# Reading a nanobody interface on a HotDog ACOT-type domain

The surface this nanobody covers on its target, a HotDog ACOT-type domain-containing protein, is a largely hydrophobic stretch of beta strands bordered by loops and a helix that carry several arginines. Every structure and binding outcome here is computed, and none is measured.

Target sequence: MWWDSRRVSARSIVREMSEPRSSEPVVLLNEVFPGDTNALDTLFGGRLMSIMDTAAGMAASQFAHNEFVTVSVDALKFKRPAYQGDVIRTIATVVWTSRRTVGVLVRSCRMTRSNWDPEEICSGFFFMVAIDDSMRPVEVPQFNPTSEEQKELWNSAQRARDAMR

Starting nanobody: EVQLVESGGGLVQPGRSLTLSCAASGFTVSNYRMGWYRQAPGKQRELVAAILGRNDYYADSVKGRFTISRDNAKNSIYLQMNSLRPEDTALYYCAATKLLLDDDEEYWGQGTQVTVSS

Modelled complex:
């Protein structure tokens, strides 16, 4: 009898876990090696996407303490190439949530080793679904935007999600 | 016109091995969570093994005996079943799940029977 009152629905558990939570950015630094580049010494788009996806997954896991799977990448903007020998700084921040999904804004910049002035090379939204050990979707804590910048990013992520429809 | 076709089931003796195959059409298996489920008479369908990206999952009852694999060139998944036990007797289903932002899309095969008996 008292034992039954300790069973909570998945919805009840998520309510308790979904107290408003701040989002801390994840920062990765990577060097562009010769094996990462094409014949013009520019970084492969696929390698850059892999770097950005890794950062997105880390940001999602830090926020919700789950394993995540990328289900879409949207509003992707390639601005500049990066070259062999560059340092890539990638910043990933959870800016949006739904019931089981987080939206991560990922921005990558290039820098040279002699000049650390960043030049943005790519940005996009990575939408990631939380999964359990049996690879089933689970609910995530909710992000609550409070600053005007956070609200603008939330709305941008929401528009990117809606455009996929 | 998504289709999943299982094959490789049959009658085998305890301790023997069997390989199930699932050929997919209408989608690319590498983009989906692919899984093997089984249902014995009078029991609920249970997840046996799954593969998504580079990760796999096995139910505790089959860990160390069963192996799921994916062949992208043949657009197929497999279940290698070793050290079979009578408790593994069931109808085995291939399933494909496309994880989406809000909902999932699931597709199921018709199943292949595995019977483990002396």
């Amino acid at each position: 009898m008292w034992w039954d009152s300790r069973r909570v629905s998945a919805r009840s558990i998520v309510r308790e876990m979904s107290e408003p939570r701040s989002s801390e950015p994840v920062v990765l630094l990577n060097e562009v090696f010769p094996g990462d580049t094409n014949a013009l010494d520019t970084l492969f788009g696929g390698r850059l996407m892999s770097i950005m996806d890794t950062a997105a997954g880390m940001a999602a896991s830090q926020f919700a303490h789950n394993e995540f799977v990328t289900v879409s990448v949207d509003a992707l903007k390639f601005k500049r190439p990066a070259y062999q020998g560059d340092v890539i700084r990638t910043i990933a921040t959870v800016v949006w949530t739904s019931r089981r999904t987080v939206g991560v804004l990922v921005r990558s910049c290039r820098m040279t080793r002699s000049n650390w002035d960043p030049e943005e090379i790519c940005s996009g939204f990575f939408f990631m679904v939380a999964i359990d050990d049996s690879m089933r979707p689970v609910e995530v804590p909710q992000f609550n935007p409070t600053s005007e910048e956070q609200k603008e990013l939330w709305n941008s992520a929401q528009r990117a999600r809606d455009a996929m429809r | 016109e998504v289709q999943l076709v299982e094959s490789g089931g049959g009658l085998v003796q305890p301790g023997r091995s069997l390989t199930l195959s699932c050929a997919a059409s209408g989608f690319t298996v590498s983009n989906y969570r692919m899984g093997w489920y089984r249902q014995a008479p009078g029991k609920q369908r249970e997840l046996v093994a799954a593969i998504l990206g580079r990760n796999d999952y096995y139910a505790d009852s089959v860990k160390g005996r069963f192996t799921i694999s994916r062949d992208n060139a043949k657009n197929s998944i497999y279940l290698q079943m070793n050290s079979l036990r009578p408790e593994d007797t069931a109808l085995y289903y291939c399933a494909a799940t496309k994880l989406l932002l809000d909902d999932d899309e699931e597709y199921w095969g018709q199943g292949t029977q595995v019977t483990v008996s002396s």

Numbering runs sequentially along each chain, without an antibody scheme. Each trial makes one binder mutation in the best design so far and is compared with that design.

## CDR3 at the target's helix and strands

When p.Asp102Phe is introduced, the complex is predicted to be weaker. Binder Asp102 forms salt bridges with target Arg161 and Arg165, plus a backbone hydrogen bond to target Arg99. The phenylalanine variant cannot be placed reliably, so its contacts are unknown, but losing a negative charge among arginines is a likely cost. Asp102 stays.

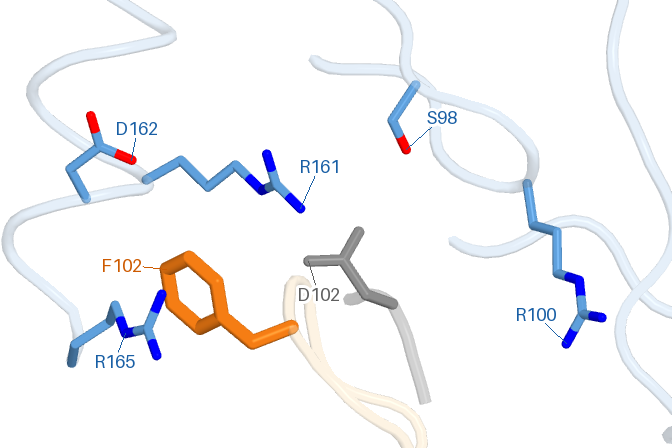
The p.Asp102Phe site with target Ser98, Arg100, Arg161, Asp162 and Arg165, showing the old side chain in gray, the new in orange and target residues in blue. Only one of the repeated predictions is pictured each time, with dashes for its possible hydrogen bonds; only those that persist from model to model count as bonds in the text.

The p.Leu101Ile variant shows far better predicted binding. Both side chains sit against target Phe127, Arg161 and Met164, but isoleucine trades target Val71 for packing against Trp96 and Thr101. Its backbone keeps a hydrogen bond to target Thr101 and adds one to Arg100, while binder Asp102 loses its bridge to target Arg165. Branching nearer the backbone may suit this hydrophobic patch and steady the loop. This becomes the best design so far.

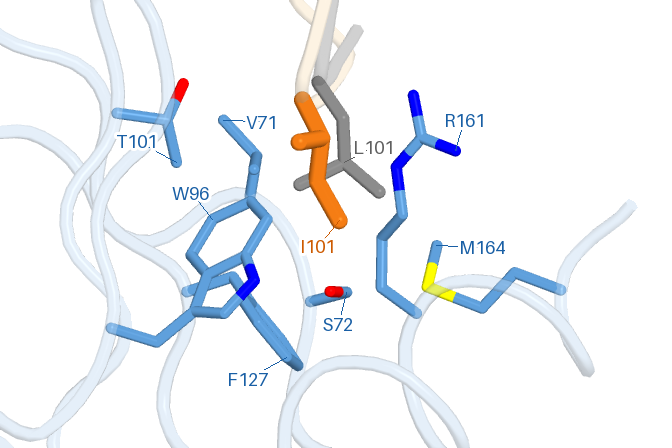
The p.Leu101Ile site with target Val71, Trp96, Thr101, Phe127, Arg161 and Met164.

## CDR1 and CDR3 at the target's loops

The predicted consequence of p.Arg33Ser is greatly weakened binding. Arg33, in CDR1, lies against target Met135 and hydrogen bonds to its backbone. Serine is probably too short to do either, and no dependable pose emerges. Arg33 is kept.

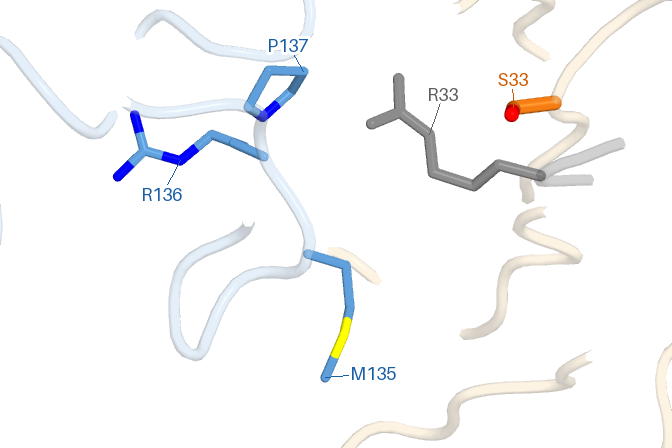
The p.Arg33Ser site with target Met135, Arg136 and Pro137.

With p.Asp104Glu in CDR3, the modelled complex is about as tight as before. Either acid makes a salt bridge with target Arg100, which suggests that this pairing can accommodate an extra methylene. The design retains Asp104.

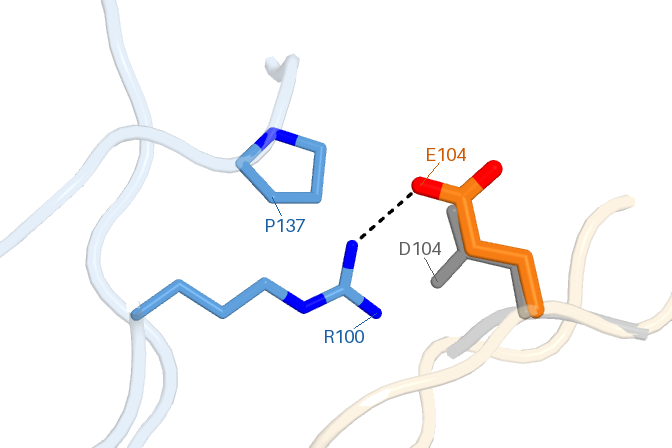
The p.Asp104Glu site with target Arg100 and Pro137.

## CDR2 and the surface beside it

The p.Asn55Gln variant shows essentially unchanged predicted binding. Binder Asn55 only grazes target Met135. The longer glutamine also reaches target Glu67 and Ile131, but all these contacts are faint, apparently too faint to matter. Asn55 stays.

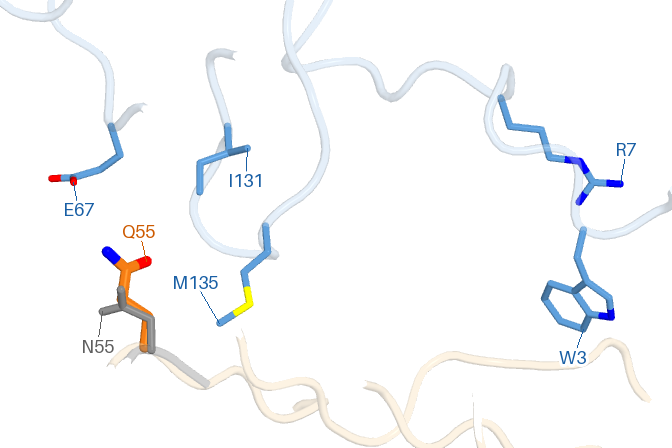
The p.Asn55Gln site with target Trp3, Arg7, Glu67, Ile131 and Met135.

The computed consequence of p.Leu52Ile is much weaker binding. Isoleucine keeps leucine's contacts with target Val69 and Met135 and adds Val129, but the nanobody shifts. Binder Arg33 leaves target Met135 for Pro137 and approaches the like-charged Arg136, while binder Asn55 settles against target Val69. In CDR3, Leu100 loses its backbone hydrogen bond to target Arg100, and Ile101 comes off target Trp96.

The swap that helps at binder position 101 seems here to gain local packing at the expense of the wider interface. Leu52 is retained.

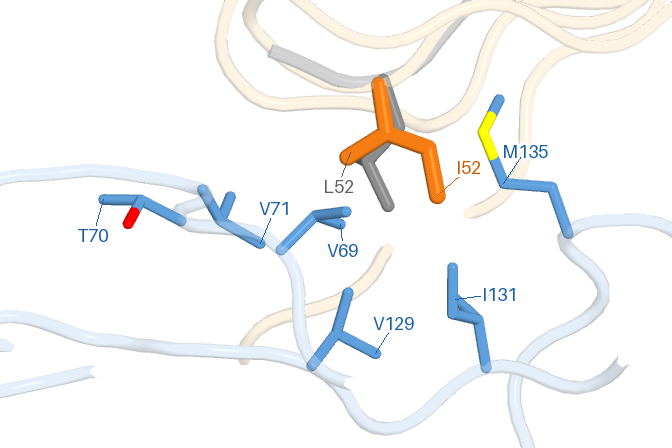
The p.Leu52Ile site, with the old binder laid onto the new pose, and target Val69, Val129, Ile131 and Met135.

When p.Arg54Leu is introduced, the predicted complex is far weaker. Neither side chain holds a lasting contact with the target, though binder Ile101 loses its backbone hydrogen bond to target Arg100. The effect may be indirect, as the contacts do not explain its size. The mutation is dropped.

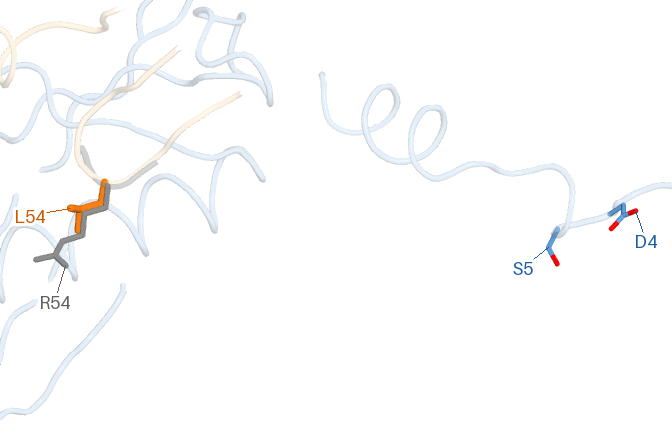
The p.Arg54Leu site with target Asp4 and Ser5.

The p.Gly53Trp variant shows poorer computed binding. Binder Gly53 has no consistent partner, and the large indole merely brushes target Asp53. Glycine may allow a CDR2 backbone shape that tryptophan adopts less easily, with little new contact to compensate. Gly53 stays.

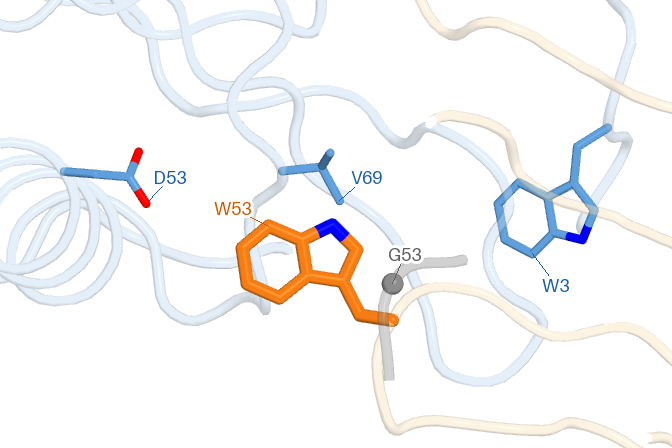
The p.Gly53Trp site with target Trp3, Asp53 and Val69.

## Across the three binding loops

For p.Leu100Ser in CDR3, the predicted consequence is preserved binding. This position hydrogen bonds to target Arg100 through its backbone, which serine does too. Elsewhere, binder Arg33 gains a hydrogen bond to the backbone of target Ser134 but nears Arg136, and binder Leu52 loses contact with target Val69. These changes may roughly cancel, and serine is not carried forward.

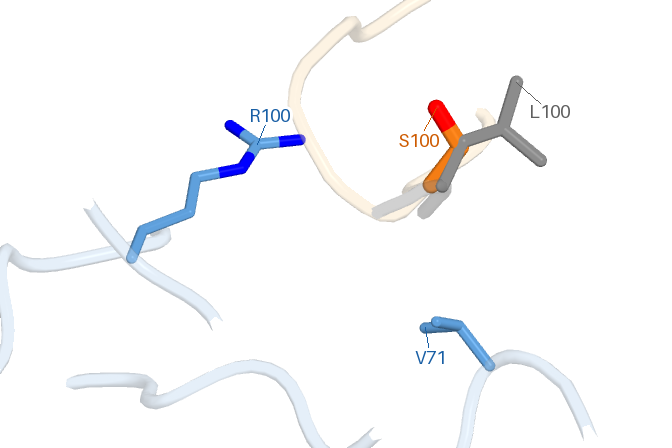
The p.Leu100Ser site with target Val71 and Arg100.

With p.Arg54Asn in CDR2, the modelled complex is about equally tight. Like arginine, asparagine makes no persistent contact with the target. Set beside the leucine result, this suggests that the position needs polarity more than positive charge. Arg54 remains.

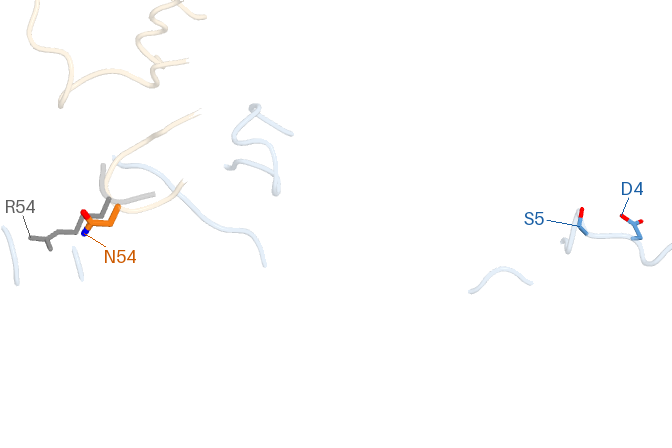
The p.Arg54Asn site with target Asp4 and Ser5.

The p.Leu100Gly variant shows better predicted binding. The backbone hydrogen bond to target Arg100 is present before and after, so the contacts leave the gain unexplained. They do suggest that the leucine side chain is dispensable. Gly100 joins Ile101 in the best design so far.

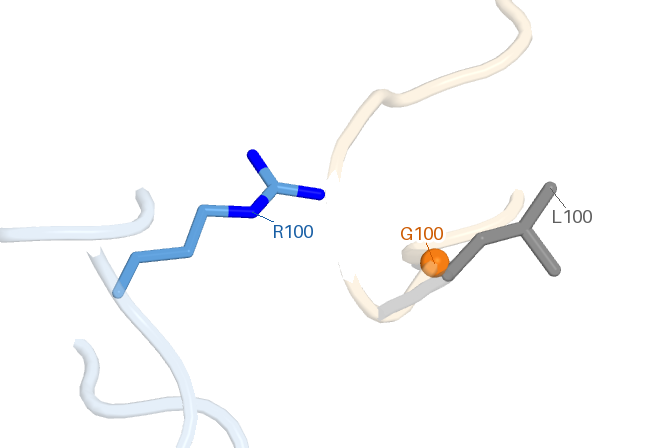
The p.Leu100Gly site with target Arg100.

The expected consequence of p.Arg33Tyr is severely weakened binding. Where this CDR1 arginine provides packing and a hydrogen bond at target Met135, tyrosine yields no trustworthy placement. Since both a small and a large hydroxyl-bearing residue fare badly, the site probably depends on arginine's flexible reach and hydrogen-donating tip. Arg33 stays.

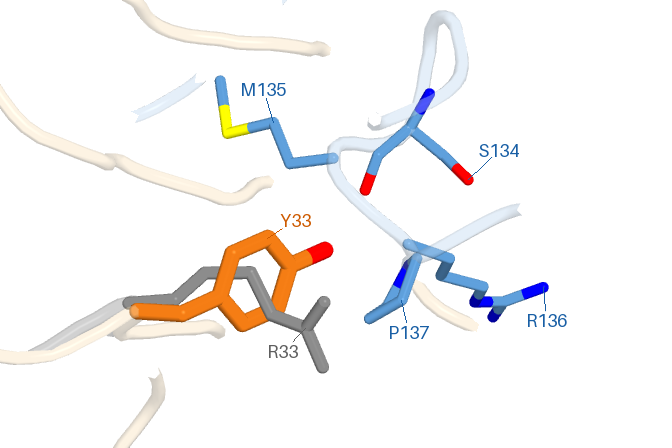
The p.Arg33Tyr variant laid onto the earlier design's pose, with target Ser134, Met135, Arg136 and Pro137.

When p.Asp56Ile is introduced in CDR2, the complex is predicted to be tighter. Both residues only skim target Met135, and the contact changes lie elsewhere. Binder Asn55 now rests against that methionine, and binder Arg33 adds a hydrogen bond to the backbone of target Ser134, although it also nears Arg136. Binder Ile101 loses contact with target Met164. Replacing a carboxylate with a nonpolar group may help the loops settle around target Met135. This is now the best design so far.

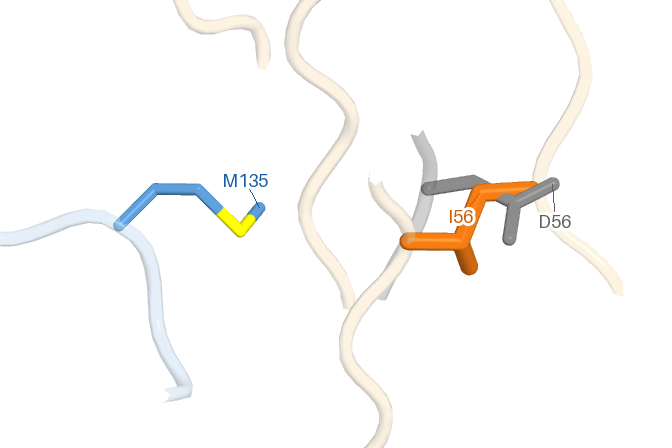
The p.Asp56Ile site with target Met135.

## CDR3 around target Arg100

The p.Asp104Tyr variant shows far poorer predicted binding. Tyrosine gives up the salt bridge with target Arg100, instead hydrogen bonding to target Arg136 and leaning on Pro137. Binder Glu106 gains a salt bridge with target Arg136, and binder Ile101 regains target Met164. However, binder Gly100, Ile101 and Asp103 all lose their backbone hydrogen bonds to target Arg100.

Given that glutamate is tolerated, an acid here probably holds that arginine where the CDR3 backbone can grip it. Asp104 is kept.

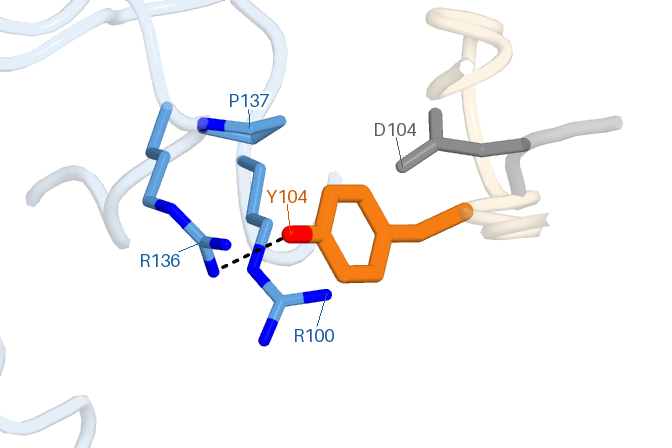
The p.Asp104Tyr site with target Arg100, Arg136 and Pro137.

The computed consequence of p.Gly100His is binding preserved at about the same level. Histidine makes the same backbone hydrogen bond to target Arg100. That so large a residue matches glycine argues against small size or flexibility alone explaining the gain over leucine. Gly100 stays.

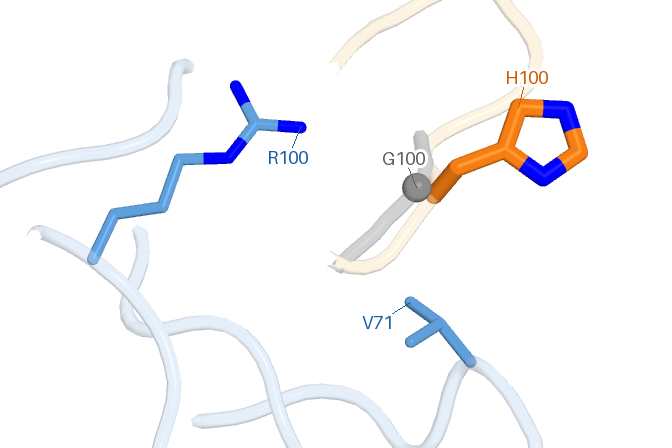
The p.Gly100His site with target Val71 and Arg100.

## The interface as a whole

The best design overall carries p.Asp56Ile, p.Leu100Gly and p.Leu101Ile. It is predicted to bind far better than the starting nanobody, and its interface is modelled with confidence.

Final nanobody: EVQLVESGGGLVQPGRSLTLSCAASGFTVSNYRMGWYRQAPGKQRELVAAILGRNIYYADSVKGRFTISRDNAKNSIYLQMNSLRPEDTALYYCAATKLGIDDDEEYWGQGTQVTVSS

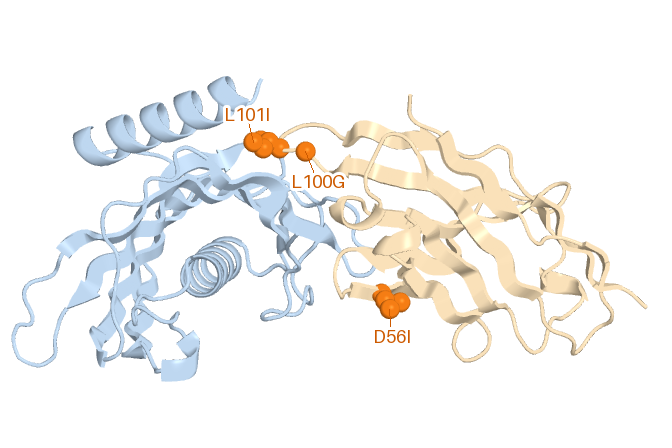
The whole final complex, with the target in pale blue, the binder in pale orange and side chains that differ from the start as orange spheres.

In CDR3, the predictions favor a hydrophobic anchor followed by acids: isoleucine at 101 against target Trp96 and Phe127, aspartate at 102 for target Arg161, and aspartate or glutamate at 104 for target Arg100. The backbone at binder positions 100, 101 and 103 also holds target Arg100. Position 100 accepts varied side chains, with glycine ahead of leucine and histidine level with glycine.

Around target Met135, they favor binder Arg33 and Leu52, supported by glycine at 53, a polar residue at 54, either amide at 55 and isoleucine over aspartate at 56. Binder Tyr57 and Leu99 also contact this target loop, but no trial varies them.

They disfavor aromatics in place of the acids at 102 and 104, serine or tyrosine at 33, isoleucine at 52, tryptophan at 53 and leucine at 54. Extra contacts elsewhere look like a poor trade when they cost the backbone hydrogen bonds to target Arg100.